Client: The target is a bacterial DUF3997 domain-containing protein: MRIPSRAVILAGIFALSGCGNPDKLWEDGNYRVYKRPNSREIIMGYHFGDGGVLGLSEPTVTAAGANARHVVFQVNTSSNYYIVREAAGEGTTLGPFDDKEFENIRRQHSLPPFDWHLRQ

The starting minibinder is: MIWRDIVRVIRERYNKNFFILPDPGDAILIDEDIITVDGRRFRIEVYRDPNGSPYLYIKVVEELPPEQ

A model of the two together, with the target as the first chain:
Amino acid sequence: MRIPSRAVILAGIFALSGCGNPDKLWEDGNYRVYKRPNSREIIMGYHFGDGGVLGLSEPTVTAAGANARHVVFQVNTSSNYYIVREAAGEGTTLGPFDDKEFENIRRQHSLPPFDWHLRQ
Amino acid sequence: MIWRDIVRVIRERYNKNFFILPDPGDAILIDEDIITVDGRRFRIEVYRDPNGSPYLYIKVVEELPPEQ
């Protein structure tokens, strides 16, 4: 027996199963920044754990961050949003805010910094 | 809250992974459906990826009035 059947099967399966899955560029809990397969569209989503994802934003998410109470994200470098996390579900998303408004809101609600930025 | 139940109904009906998006982009329409969640009726459009991704894209188009 030169090669175990299980090893050959696993290599073939994983090589094929990687195609078409959305890339997760950032995540915190059930919130994820997704790059859609075969597309440049990058969105904020909430996954429910059973294979369904609720899109929470228009493309293109350019920054994200989180703490225990809030998620923050930015669309097209200029439109800022925050999410009030809840014990279950997608929470409440608020925005868009420009950078000036968002700086005030960040101080008022102790929002987290962006800890991820889209490379470019 | 309603979104968890909408997601569950779609998952049960189509048995595939999916994204709910307001604009499916270049995806290809493959079905139209009406789902009922907590007595509320929603018209949905179901799209596939043109490049064979295993994911569906779902647009929740409108809520319909109650049926008597």

Consultant: All structures and outcomes here are computed rather than measured, so real binding may differ.

Client: Take M1Y+F18H+F19L. Binder M1 grazes target A88 and E90. On the binder's first strand, F18 makes backbone hydrogen bonds to target G51 and V53, and F19 nestles against target P22, Y34, I43 and V53. Help, hindrance or neither?

Consultant: A large predicted hindrance, with no reliable placement on the target. Losing neighboring aromatic rings may undermine the strand pairing, though no swap is isolated.

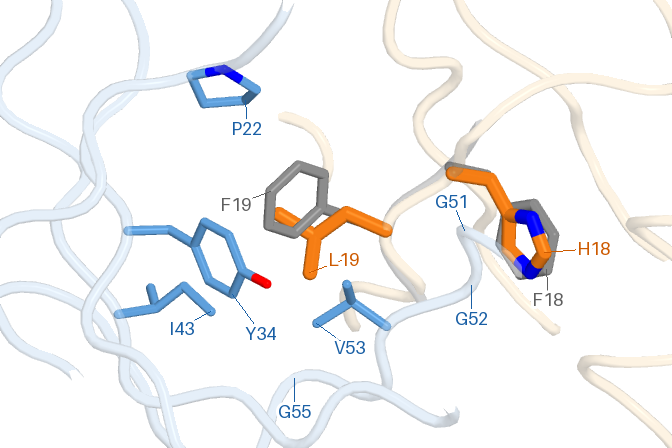
F19L and F18H near target Y34, I43 and V53, with old side chains gray, new ones orange and target residues blue. Each close-up shows one of several predicted models, with close polar atoms joined by dashes; the discussion ignores those that don't recur across predictions.

Client: Next is R8N+F19L+L21I. Helix residue R8 brushes target D50, and L21 skims target R36, I43 and G55. Better, worse or the same?

Consultant: Predicted worse. N8 still brushes D50, binder R11 trades its hydrogen bond to D50's backbone for a salt bridge, and I21 skims only I43. L19 keeps I43 and V53 but loses target P22 and Y34, suggesting leucine is too small to span that patch.

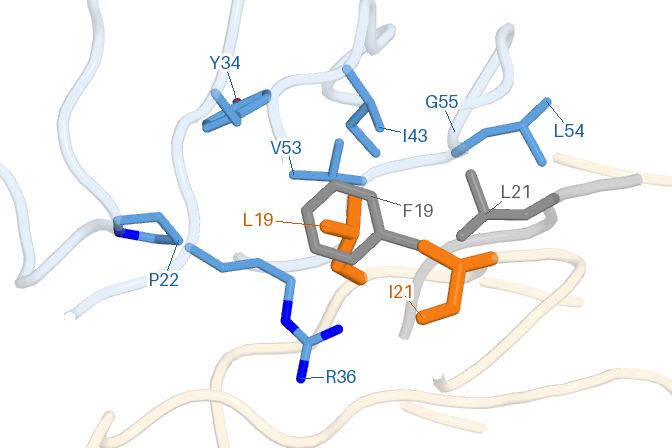
F19L and L21I near target P22, Y34, I43 and V53.

Client: W3, in the first helix, rests on target L54 and E90. Does W3K+F19V, which also replaces the strand's F19, bind better?

Consultant: No, far worse in the model, which finds no convincing complex. Both swaps remove broad rings that probably shield nonpolar target surface.

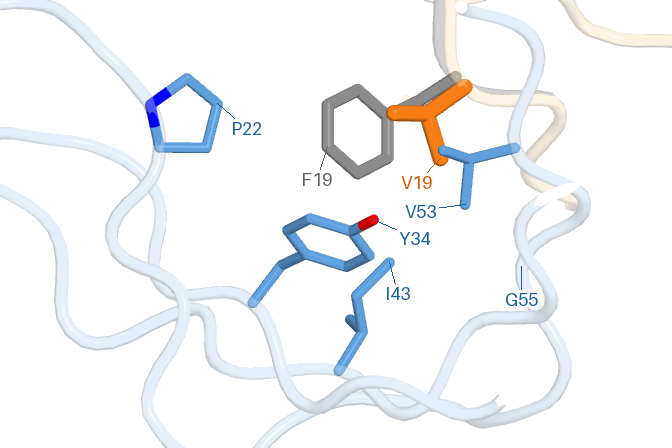
F19V near target P22, Y34, I43 and V53.

Client: I20 pairs its backbone with target V53 and G55 and touches L54, while Y57, on the fourth strand, lies against target R36. Would I20S+Y57E beat the incumbent?

Consultant: Probably not; it falls far short, with no dependable docking. Glutamate could in principle attract R36, but serine gives up isoleucine's greasy bulk and strong preference for strands.

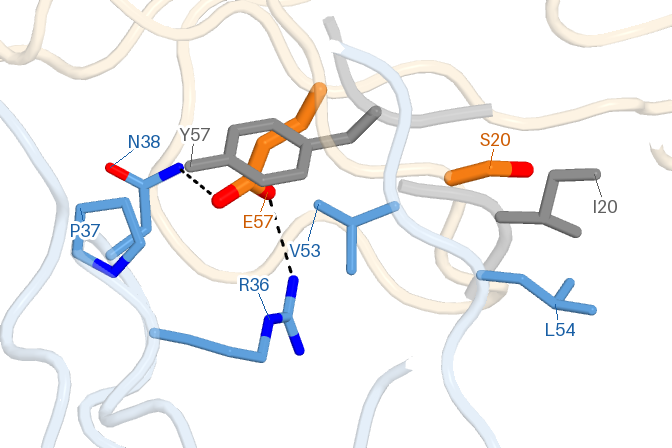
I20S and Y57E near target R36, V53 and L54.

Client: Helix residue R11 hydrogen-bonds to target D50's backbone, and L21 makes only glancing contacts. What should R11L+L21I do to binding?

Consultant: Probably weaken it. L11 leans on target D50 and G51, and I21 remains peripheral. Leucine's side chain cannot supply the hydrogen bond, which may explain the drop.

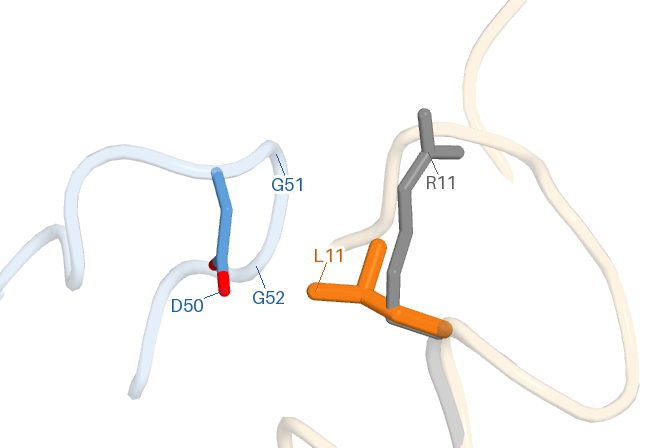
R11L beside target D50 and G51.

Client: F19D+Y55F changes the ring on target Y34 and I43, plus a loop tyrosine touching target N21 and P22. Good idea or bad?

Consultant: Bad; predicted binding drops sharply, with no settled position. Burying aspartate's charge in a nonpolar patch is the likelier cause, though Y55's lost hydroxyl could contribute.

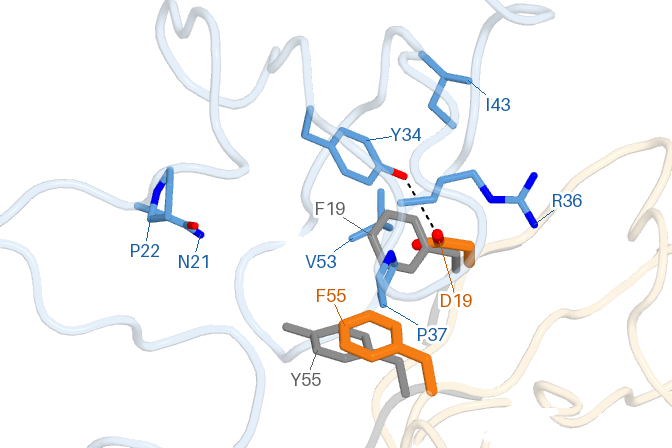
F19D and Y55F near target N21, P22, Y34 and I43.

Client: Loop residue N17 touches target G51, just before the strand carrying F19 and L21. What's your verdict on N17F+F19Q+L21I?

Consultant: A major hindrance, as modelled, with no trustworthy arrangement. Polar glutamine likely suits F19's patch poorly, and a ring at 17 doesn't rescue the design.

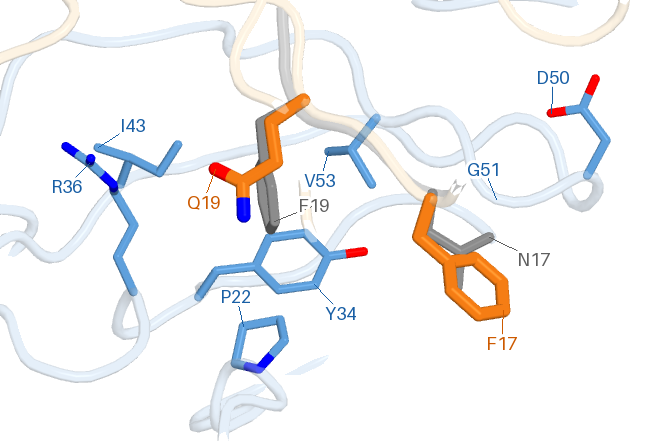
F19Q and N17F near target Y34, I43 and G51, with the variant overlaid on the earlier pose.

Client: How does V7A+R11K+P22E compare? Helix residue V7 touches target F48 and G52, R11 bonds to D50's backbone, and the binder's loop residue P22 has no steady partner.

Consultant: Predicted better, so this becomes the incumbent. A7 retains F48, K11 keeps the hydrogen bond while also resting against D50, and E22 has no lasting contact. The helix may sit more snugly, but credit can't be divided.

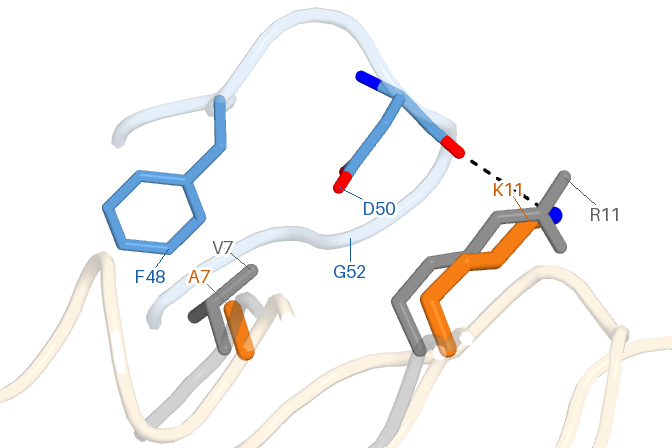
V7A and R11K near target F48, D50 and G52.

Client: In this incumbent, W3 and I20 both touch target L54. Does W3H+I20T improve binding?

Consultant: No, it is predicted far worse and lacks a credible fit. Threonine keeps isoleucine's branching, but both replacements are smaller and more polar, probably covering L54 poorly.

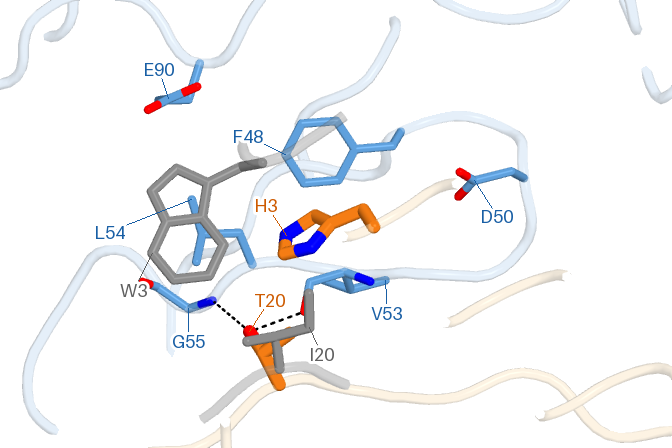
I20T and W3H around target L54.

Client: L21 now presses on target R36, loop residue N51 meets target N38, and Y57 grazes R36 and P37. Would L21K+N51D+Y57R win?

Consultant: Probably not, by a wide margin. The binder shifts, and its S53 loses a hydrogen bond to target G20. D51 keeps N38, while K21 merely brushes G55. R57 forms a salt bridge with target E41 but sits near R36, so repulsion may outweigh that gain.

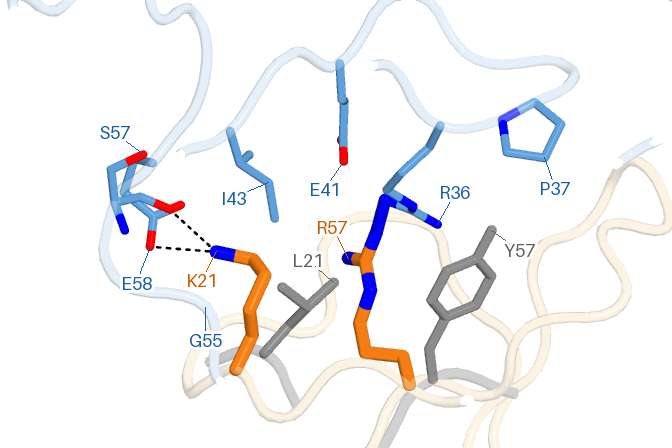
L21K and Y57R near target R36, E41 and G55.

Client: Helix residue R4 lies on target F48, and N51 on N38. What do you expect from R4F+N51Y?

Consultant: Probably weaker binding. Yet F4 reaches target Y46, F48, A88 and G89, binder W3 gains F48, and Y51 keeps N38. The contacts don't explain this loss.

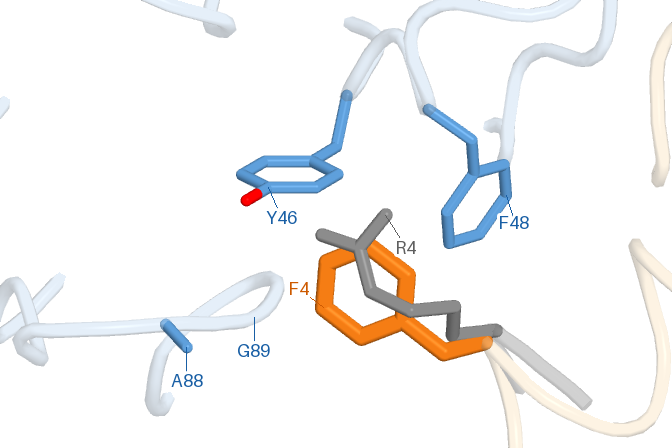
R4F near target Y46, F48, A88 and G89.

Client: N17 touches target G51, F19 covers its patch and now R36, and L21 also meets R36. Is N17Y+F19L+L21Q a good idea?

Consultant: Bad idea; computed affinity falls steeply. Y17 keeps G51, but L19 again loses target P22 and Y34, and Q21 only skims R36, I43 and S57. Thinner packing along the strand seems responsible.

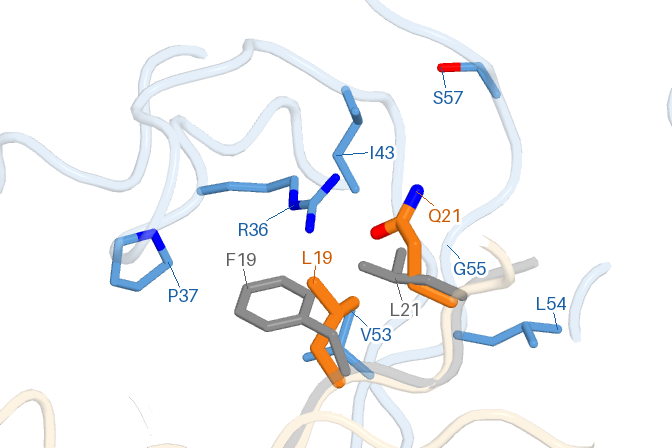
F19L and L21Q near target R36, I43 and V53.

Client: L21 rests on R36, and Y55 on target N21, P22 and P37. Does L21F+Y55A help or hinder?

Consultant: It is predicted to hinder greatly. The binder moves, F21 meets target S5 and R6 instead, and A55 holds nothing steadily. F19 loses I43, and S53 loses its G20 bond. Y55 may normally brace the loop.

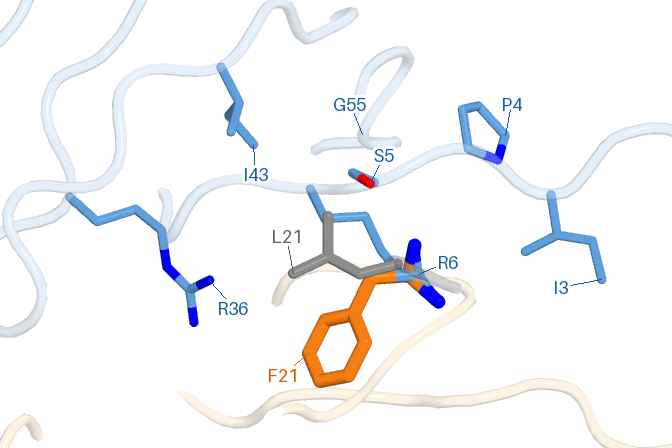
L21F near target S5, R6 and R36.

Client: W3F+L21N changes the residues on target L54 and R36. Better, worse or level?

Consultant: Far worse in the prediction, with no clear binding mode. Phenylalanine may cover too little, or asparagine may fail to replace leucine against arginine's hydrocarbon stem.

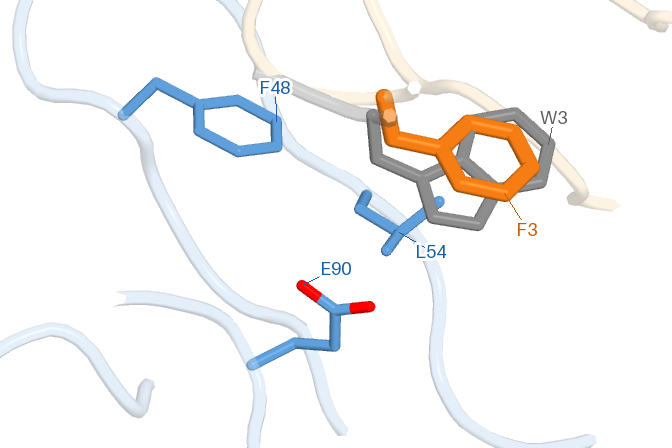
W3F near target L54 and E90, with the variant overlaid on the earlier pose.

Client: Loop residue P24 grazes R36, while Y55 meets target N21, P22 and P37. Is binding better with P24Y+Y55F?

Consultant: No, predicted worse. Y24 still only grazes R36, and F55 keeps just target P22. The hydroxyl may help seat the ring, or proline's rigidity may matter.

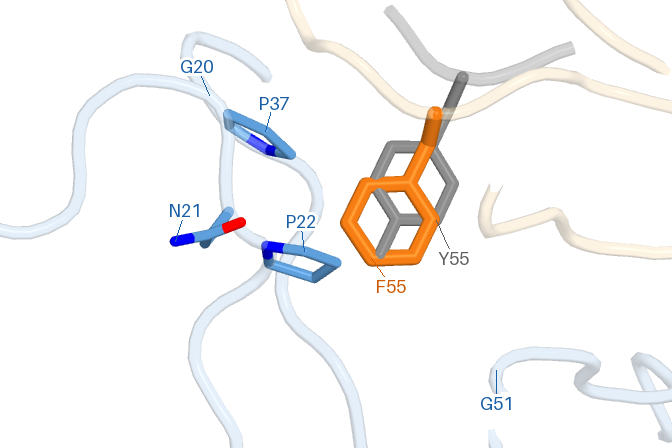
Y55F near target N21, P22 and P37.

Client: Loop residue D23 lightly touches target R36, and N51 sits against N38. Would D23N+N51Q beat the incumbent?

Consultant: Most likely, yes, and both swaps carry forward. Q51 keeps N38, and N23 brushes R36 and target E58. Removing a negative charge near E58 may help, although binder E22 now approaches that same acid.

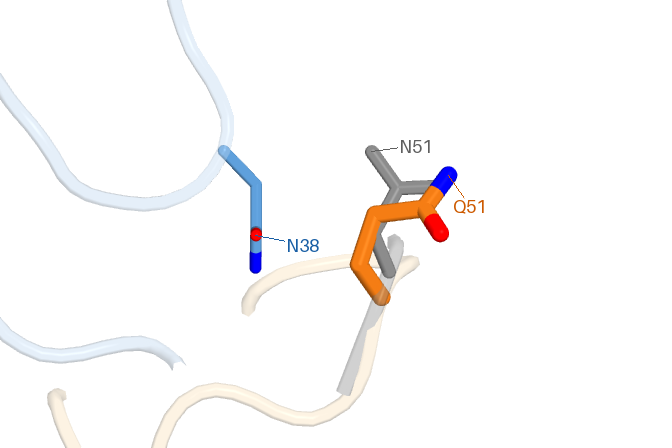
N51Q beside target N38.

Client: M1 grazes target E90, and I34, on the second strand, has no steady target contact. What would M1N+I34T do?

Consultant: Probably strengthen binding, so it takes over. N1 hydrogen-bonds to E90, a plausible gain since an amide can donate to a carboxylate. T34 remains without a partner, and its contribution is unclear.

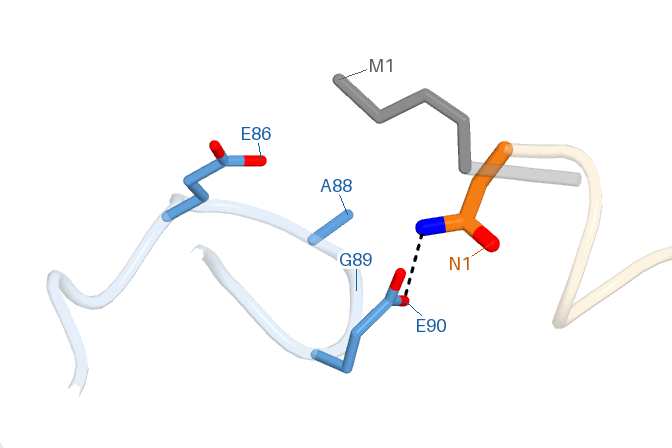
M1N near target A88 and E90.

Client: Which design comes out best overall?

Consultant: The one carrying M1N+V7A+R11K+P22E+D23N+I34T+N51Q, with a confidently modelled interface and far better predicted binding than the start: NIWRDIARVIKERYNKNFFILENPGDAILIDEDTITVDGRRFRIEVYRDPQGSPYLYIKVVEELPPEQ

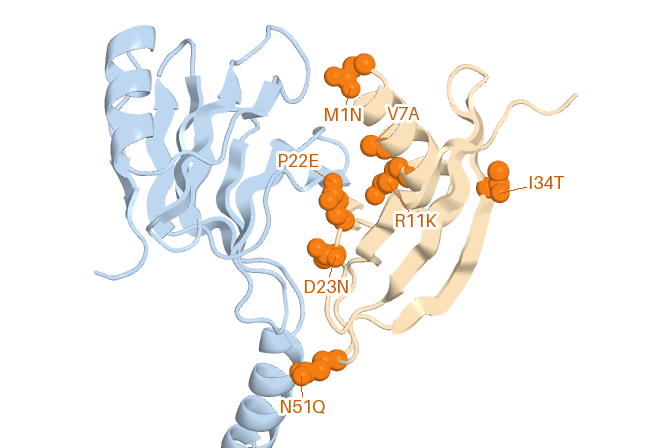
The final complex, with the target pale blue, the binder pale orange and changed side chains as orange spheres.

Client: What does this target want from a binder?

Consultant: The predictions favor a strand at binder positions 18 to 20, paired with the backbone of target G51, V53 and G55. Keep F18, F19's ring over target P22, Y34, I43 and V53, and hydrophobic I20 and W3 on L54. L21 and Y57 suit target R36, and Y55 suits target N21 and P22.

Around that core, they favor a small residue at 7, a hydrogen-bond donor at 11 for D50's backbone, and neutral amides at 1, 23 and 51, facing target E90, E58 and N38. Avoid smaller or more polar core residues, positive charge near R36, and aromatic bulk added just to gain contacts. Because the swaps come in groups, each preference remains an inference.